# Tuning a minibinder against a LysR family protein

The target is a regulatory helix-turn-helix protein of the LysR family from Cupriavidus sp. YR651.

Target sequence: MDKLREMEIFVAIVDRGSLTAASEKLGMSTPAVLRALNSLEARLGAQLLVRTPRAVRLTEAATSYLEACRRILVAVTAAEDCVTESFRKNPHLQSVDA

Starting minibinder: SEAERRRRAMRRLLRRIMRRIKKHGMSEEARRKLRARMREIIDESPEPPKSKEDFLTSFLYAAISLGFSKRERRIARRVARELQ

Co-folded model of the target and the binder:
């Protein structure tokens, strides 16, 4: 699983408040969502979420990481959009890419 | 409480940004989806936005995660800059 996808899954779990709701939103099975979260936490060497019978809660370490993930994901999309926007404003650049 | 006051402030920001997005021509269906997602985040997330900067980042991310077009994402970025 690529790092950006793991970040997207993590943000979805937090924004939706549960693994099940996140899985529905992502079009993934709940086991697959859990595997992605476990992979992310293993790679970071830290727990980001604590699961209780009623809810998903963020660890203290996860608060800053969550906001960083959102900023990273927004920046990736903006960078890609910037390239497309540049081509639209400068038609000559589009002909060179061929 | 402080949390409830913060939520009310974020709901006011949501009303402001949605009015501006309408003026820039985003479709009613896109606006409905975006408003609903942001209300869910503000009211139900275990980590709701705590500042205008966090709200605007979450707003821009919501547009991405909802699968908005490049044009719709451009409108969202423009409006977010206007409210910065």
């Amino acid at each position: 699983m690529d790092k950006l996808r793991e970040m997207e899954i993590f943000v979805a779990i937090v924004d939706r408040g549960s693994l099940t709701a996140a899985s529905e939103k992502l079009g993934m099975s709940t086991p697959a969502v859990l595997r992605a979260l476990n992979s992310l936490e293993a790679r970071l060497g830290a727990q980001l979420l604590v699961r209780t019978p009623r809810a998903v809660r963020l660890t203290e370490a996860a608060t800053s990481y969550l906001e960083a993930c959102r900023r990273i994901l927004v920046a990736v999309t903006a960078a890609e959009d910037c390239v497309t926007e540049s081509f639209r404003k400068n038609p000559h650049l589009q002909s060179v890419d061929a | 409480s402080e949390a409830e006051r913060r939520r009310r402030a974020m709901r006011r920001l949501l009303r402001r940004i949605m009015r501006r997005i309408k003026k820039h021509g985003m479709s009613e269906e896109a606006r409905r989806k975006l408003r609903a997602r942001m209300r869910e985040i503000i009211d139900e997330s275990p980590e709701p936005p705590k500042s205008k900067e966090d709200f605007l980042t979450s707003f821009l991310y919501a547009a991405i995660s909802l699968g908005f077009s490049k044009r719709e994402r451009r409108i969202a970025r423009r409006v977010a800059r206007e409210l910065q």

All structures and binding effects here are model predictions, and experiments might show something different.

## Variant 1: E53S/R77Y

E53S/R77Y was predicted to strengthen binding and became the best design so far. In the binder's fourth helix, Arg77 had formed a salt bridge with target Asp81. Tyr77 hydrogen-bonded to Asp81 and the target's Ala78 backbone while resting against both residues. Position 53 made no steady contact before or after, so tyrosine's mix of ring and hydroxyl was the likelier, though untested, cause.

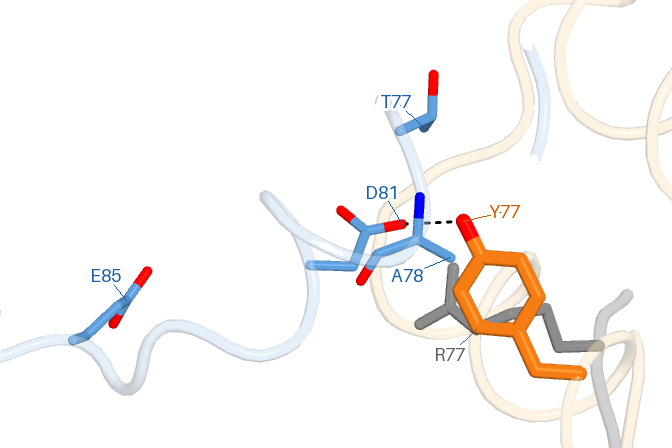
R77Y beside target Thr77, Ala78, Asp81 and Glu85, with the old side chain gray, the new one orange and target residues blue. Only one of the repeated predictions is pictured each time, with dashes for its possible hydrogen bonds; the description keeps to bonds found in a majority of the models.

## Variant 2: K70L/Y77F

K70L/Y77F came out behind in the prediction and was dropped. Binder Leu70 touched target Asp81 and Thr84 but lacked lysine's hydrogen bond to the Val83 backbone. Phe77 leaned on target Val74 and Ala78, with no hydroxyl to offer. Trading hydrogen bonds for nonpolar contact probably suited this acidic patch poorly.

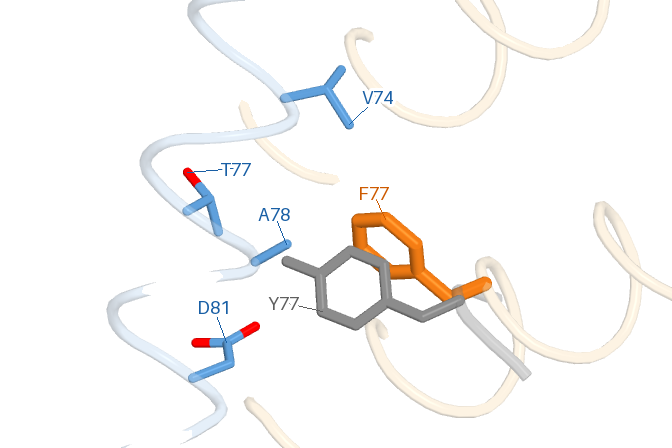
Y77F near target Val74, Thr77, Ala78 and Asp81.

## Variant 3: Y61R/K70R

For Y61R/K70R, the predicted effect was strongly negative. The model could not place this binder reliably. Tyr61, in its third helix, had nestled against target Val11, Leu73 and Val74, and a charged arginine plausibly fitted that hydrophobic surface badly. The share due to K70R could not be separated.

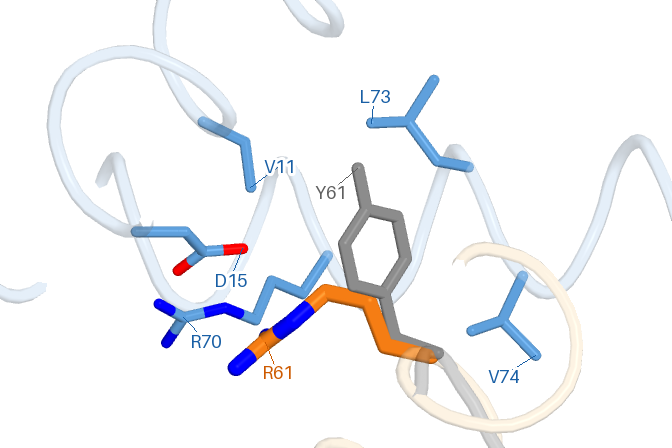
Y61R overlaid on the earlier pose, with target Val11, Asp15, Arg70, Leu73 and Val74.

## Variant 4: T57Q/Y77L

T57Q/Y77L was predicted to weaken binding and was set aside. In the third helix, Thr57 had touched target Arg70 and Arg71, whereas Gln57 kept only Arg71. Binder Leu77 had no lasting contact, perhaps because it lacked tyrosine's reach and polar tip.

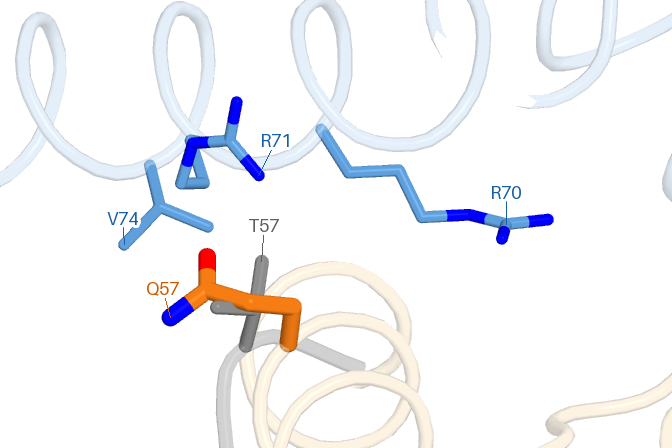
T57Q near target Arg70, Arg71 and Val74.

## Variant 5: S58E/K70W

The prediction put S58E/K70W far behind, with no dependable binding arrangement. Binder Ser58 had only grazed target Arg70, so little direct contact was at stake there. Tryptophan replaced the flexible, positive Lys70 beside target Asp81, where a bulky neutral ring may have been hard to accommodate.

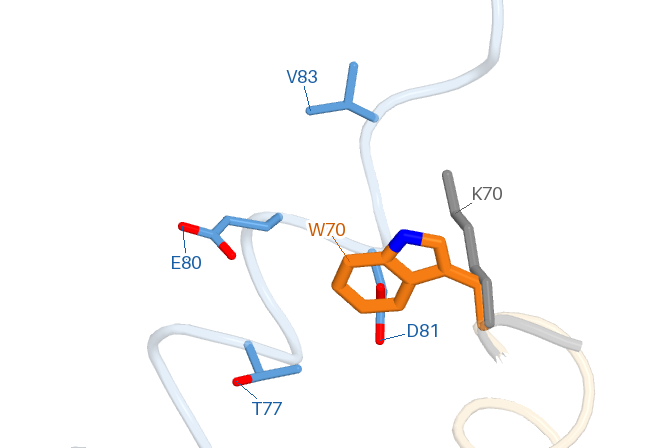
K70W superimposed on the earlier pose, with target Thr77, Glu80, Asp81 and Val83.

## Variant 6: T57S/Y61R

T57S/Y61R was predicted to destabilize the complex severely, leaving its geometry uncertain. Serine removed a methyl group from binder Thr57, next to target Arg70 and Arg71. Y61R had now appeared with different partners and the same result, strengthening the suspicion that target Val11, Leu73 and Val74 needed the aromatic ring.

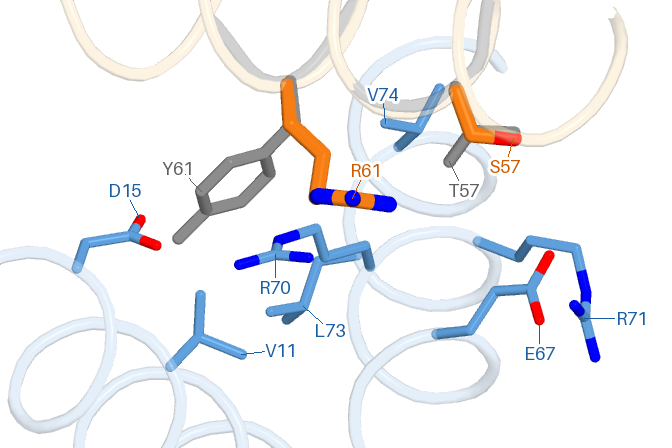
T57S and Y61R laid onto the earlier pose, with target Val11, Asp15, Glu67, Arg70, Arg71, Leu73 and Val74.

## Variant 7: S65D/Y77R

S65D/Y77R left predicted binding about unchanged, so variant 1 stayed the best design so far. Binder Asp65 kept the backbone hydrogen bond to target Lys25 and added a salt bridge to it, but sat near the like-charged Asp15. Binder Arg77 touched target Ala78 and paired with Asp81, replacing tyrosine's hydrogen bonds. Gains and losses may have cancelled.

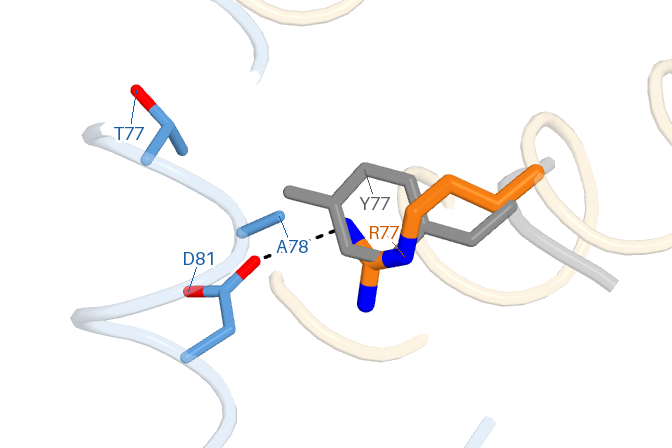
Y77R near target Thr77, Ala78 and Asp81.

## Variant 8: I64S/R73H

I64S/R73H had a large negative predicted effect, and no trustworthy complex emerged. Binder Ile64 had covered target Val74 and Thr77, while binder Arg73 had lain against Thr77 and formed a salt bridge with Asp81. Serine offers little hydrophobic surface and histidine is short and mostly neutral, so either could have been responsible.

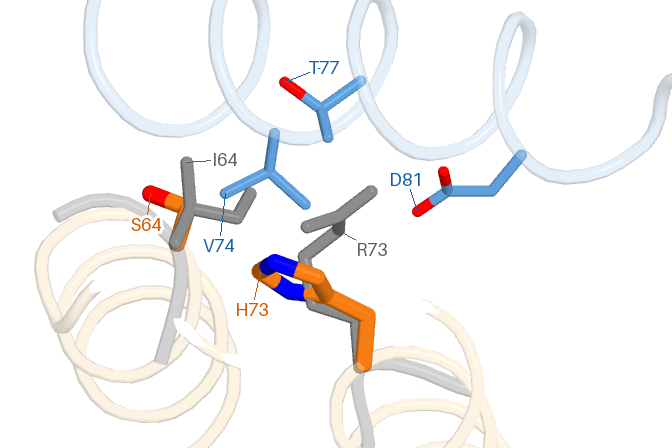
I64S and R73H overlaid on the earlier pose, with target Val74, Thr77 and Asp81.

## Variant 9: I64L/R73H

I64L/R73H also fell far behind in the prediction. Even with a hydrophobic residue at binder position 64, the model could not settle on a placement. That pointed toward the shared R73H and its likely loss of the salt bridge to target Asp81, although isoleucine's particular shape might also have mattered.

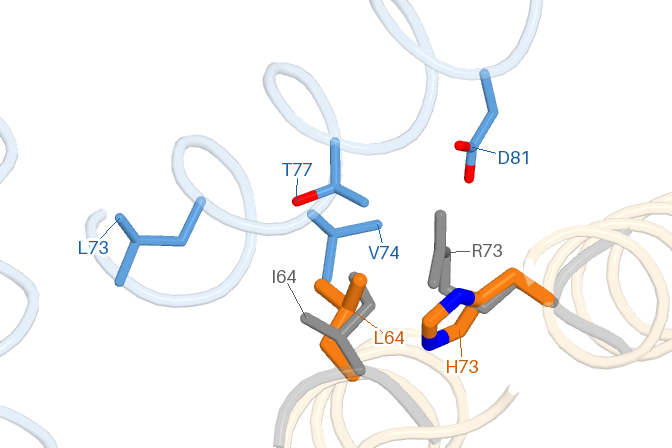
I64L and R73H superimposed on the earlier pose, with target Leu73, Val74, Thr77 and Asp81.

## Variant 10: I64E/K70Y

I64E/K70Y was predicted to weaken binding greatly, and its docking was unreliable. Glutamate put a charge where binder Ile64 had met target Val74 and Thr77, and tyrosine removed a positive charge beside target Asp81. Both were plausible mismatches.

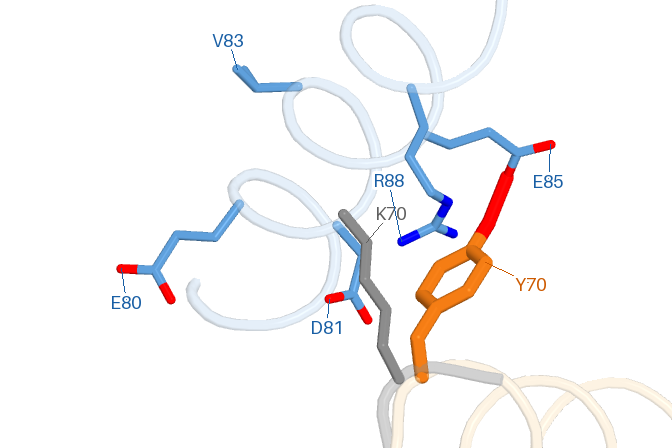
K70Y with target Glu80, Asp81, Val83, Glu85 and Arg88.

## Variant 11: S58Q/R74K

With S58Q/R74K, the predicted effect was positive, making it the best design so far. In the third helix, Gln58 lay against target Arg70, which the shorter serine had hardly reached. In the fourth, Lys74 kept arginine's hydrogen bond to the target's Asp81 backbone and also nestled against that residue. Either closer fit could have helped.

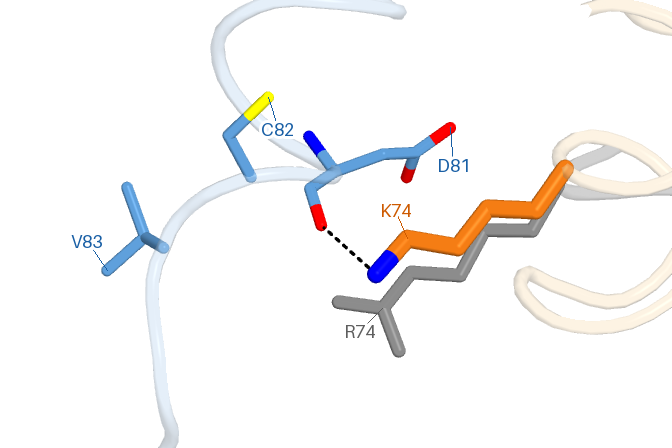
R74K near target Asp81, Cys82 and Val83.

## Variant 12: E47I/K70R

E47I/K70R came out ahead of variant 11 in the prediction and was carried forward. In a binder loop, Glu47 had held no steady contact in that design, whereas Ile47 found a hydrophobic partner in target Leu58, on a strand. Binder Arg70 gave up lysine's backbone hydrogen bonds but formed a salt bridge with target Asp81 and touched Thr84. Its success here suggested that Y61R had been the main problem in variant 3.

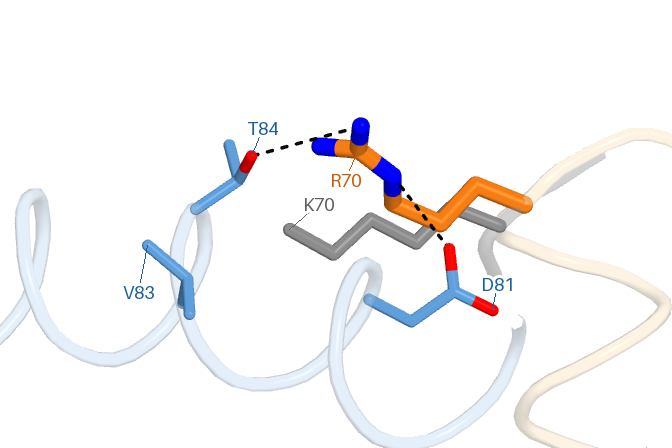
K70R beside target Asp81, Val83 and Thr84.

## Variant 13: D54S/L60F

D54S/L60F was predicted to destabilize the complex substantially and was discarded. In the third helix, Ser54 largely lost aspartate's contact with target Glu67, but also removed a like-charge pairing. Phe60 touched target Val74 just as leucine had. These contacts did not explain so large a drop.

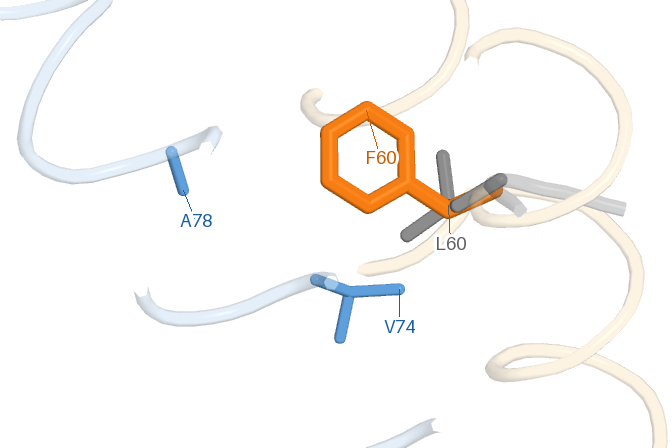
L60F near target Val74 and Ala78.

## Variant 14: K50E/R70I

The predicted effect of K50E/R70I was sharply negative, and the binder adopted a different pose. Its loop residue Lys50 had brushed target Thr63 and Glu67, and its Arg70 had paired with Asp81. Neither replacement held a steady contact. Removing positive charge near these acidic residues may have unsettled the interface.

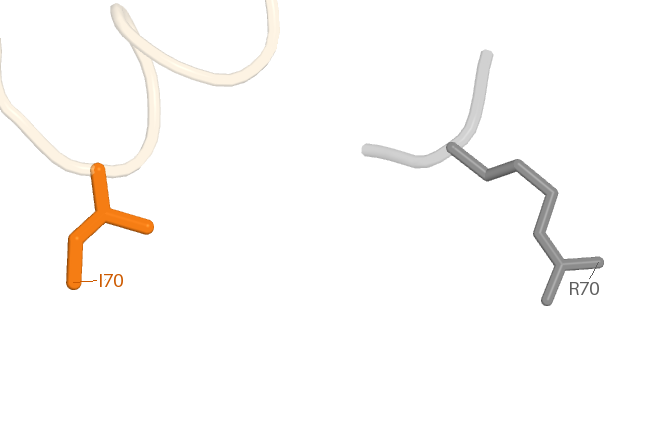
R70I with the old binder laid onto the new pose and no target residue close enough to draw.

## Variant 15: D54E/K74R

D54E/K74R made no real difference to predicted binding and was not kept. Binder Glu54 stayed against the like-charged target Glu67, as aspartate had. Binder Arg74 exchanged lysine's contact with target Asp81 and salt bridge to Glu85 for a hydrogen bond to the Asp81 backbone. Both swaps preserved charge, which may explain the tolerance.

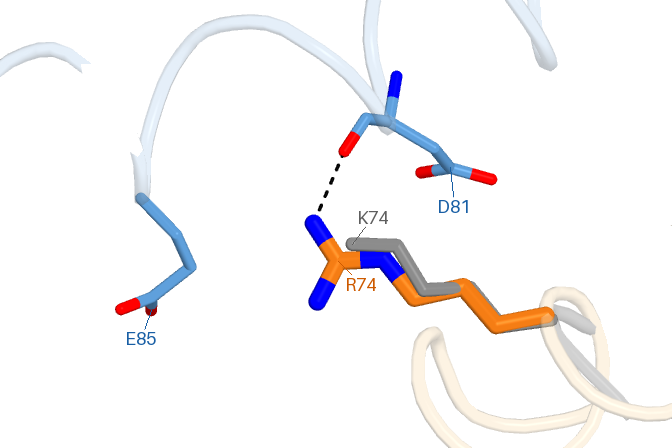
K74R near target Asp81 and Glu85.

## Variant 16: I47L/Y77S

I47L/Y77S landed far behind in the prediction, without a convincing bound structure. Leucine was a conservative replacement for binder Ile47 beside target Leu58. Serine was the more drastic change, probably too short to reproduce Tyr77's contacts with target Ala78 and Asp81.

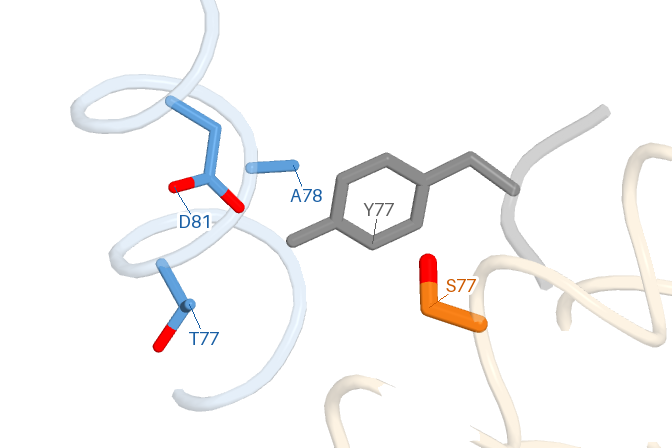
Y77S overlaid on the earlier pose, with target Thr77, Ala78 and Asp81.

## Variant 17: R37H/Y61H

R37H/Y61H was predicted to weaken binding and was not adopted. In the binder's second helix, His37 lost arginine's salt bridge with target Asp15. Binder His61 touched only target Leu73, whereas tyrosine had also reached Val11, Arg70 and Val74. The smaller, more polar ring apparently covered this surface less well.

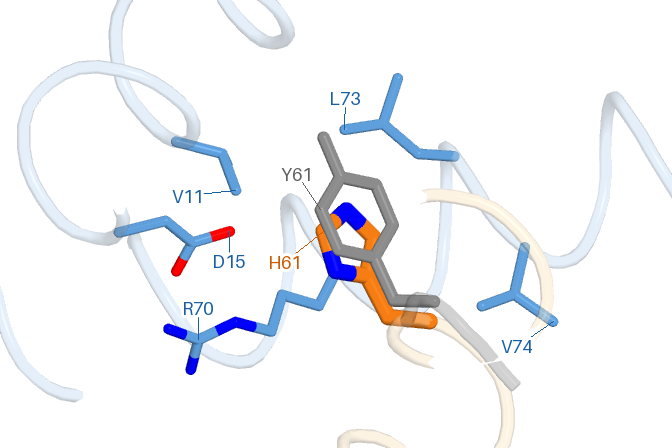
Y61H with target Val11, Asp15, Arg70, Leu73 and Val74.

## The final design

Variant 12 was the best overall and came out far ahead of the start in the prediction. It carried E47I/E53S/S58Q/K70R/R74K/R77Y.

Final sequence: SEAERRRRAMRRLLRRIMRRIKKHGMSEEARRKLRARMREIIDESPIPPKSKSDFLTQFLYAAISLGFSRRERKIAYRVARELQ

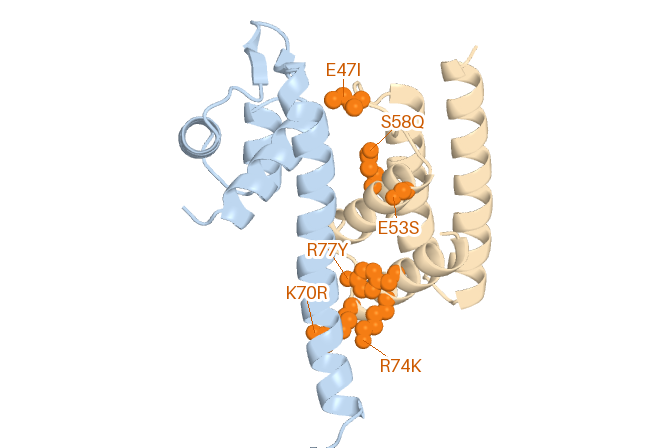
The final complex, with the target pale blue, the binder pale orange and side chains that differ from the start as orange spheres.

## What this target wants

The predictions favored hydrophobic cover for target Val11, Leu73, Val74 and Thr77, supplied by Leu60, Tyr61 and Ile64 in the binder's third helix. Nearby, binder Thr57 and Gln58 rested against target Arg70, and the loop's Ile47 met target Leu58.

Around target Asp81, they favored long, positive side chains: arginine at binder positions 70 and 73, and lysine or arginine at 74. Position 77 did best with tyrosine, though arginine, which also made a polar contact with Asp81, held level alongside S65D. Binder Arg37 added a salt bridge to target Asp15.

The predictions argued against charged or small polar residues at binder positions 61 and 64, uncharged residues at 70 and 73, and phenylalanine, leucine or serine at 77. D54S/L60F also fared badly. Because mutations always came in pairs, these preferences remain inferences, best supported where a pattern recurred.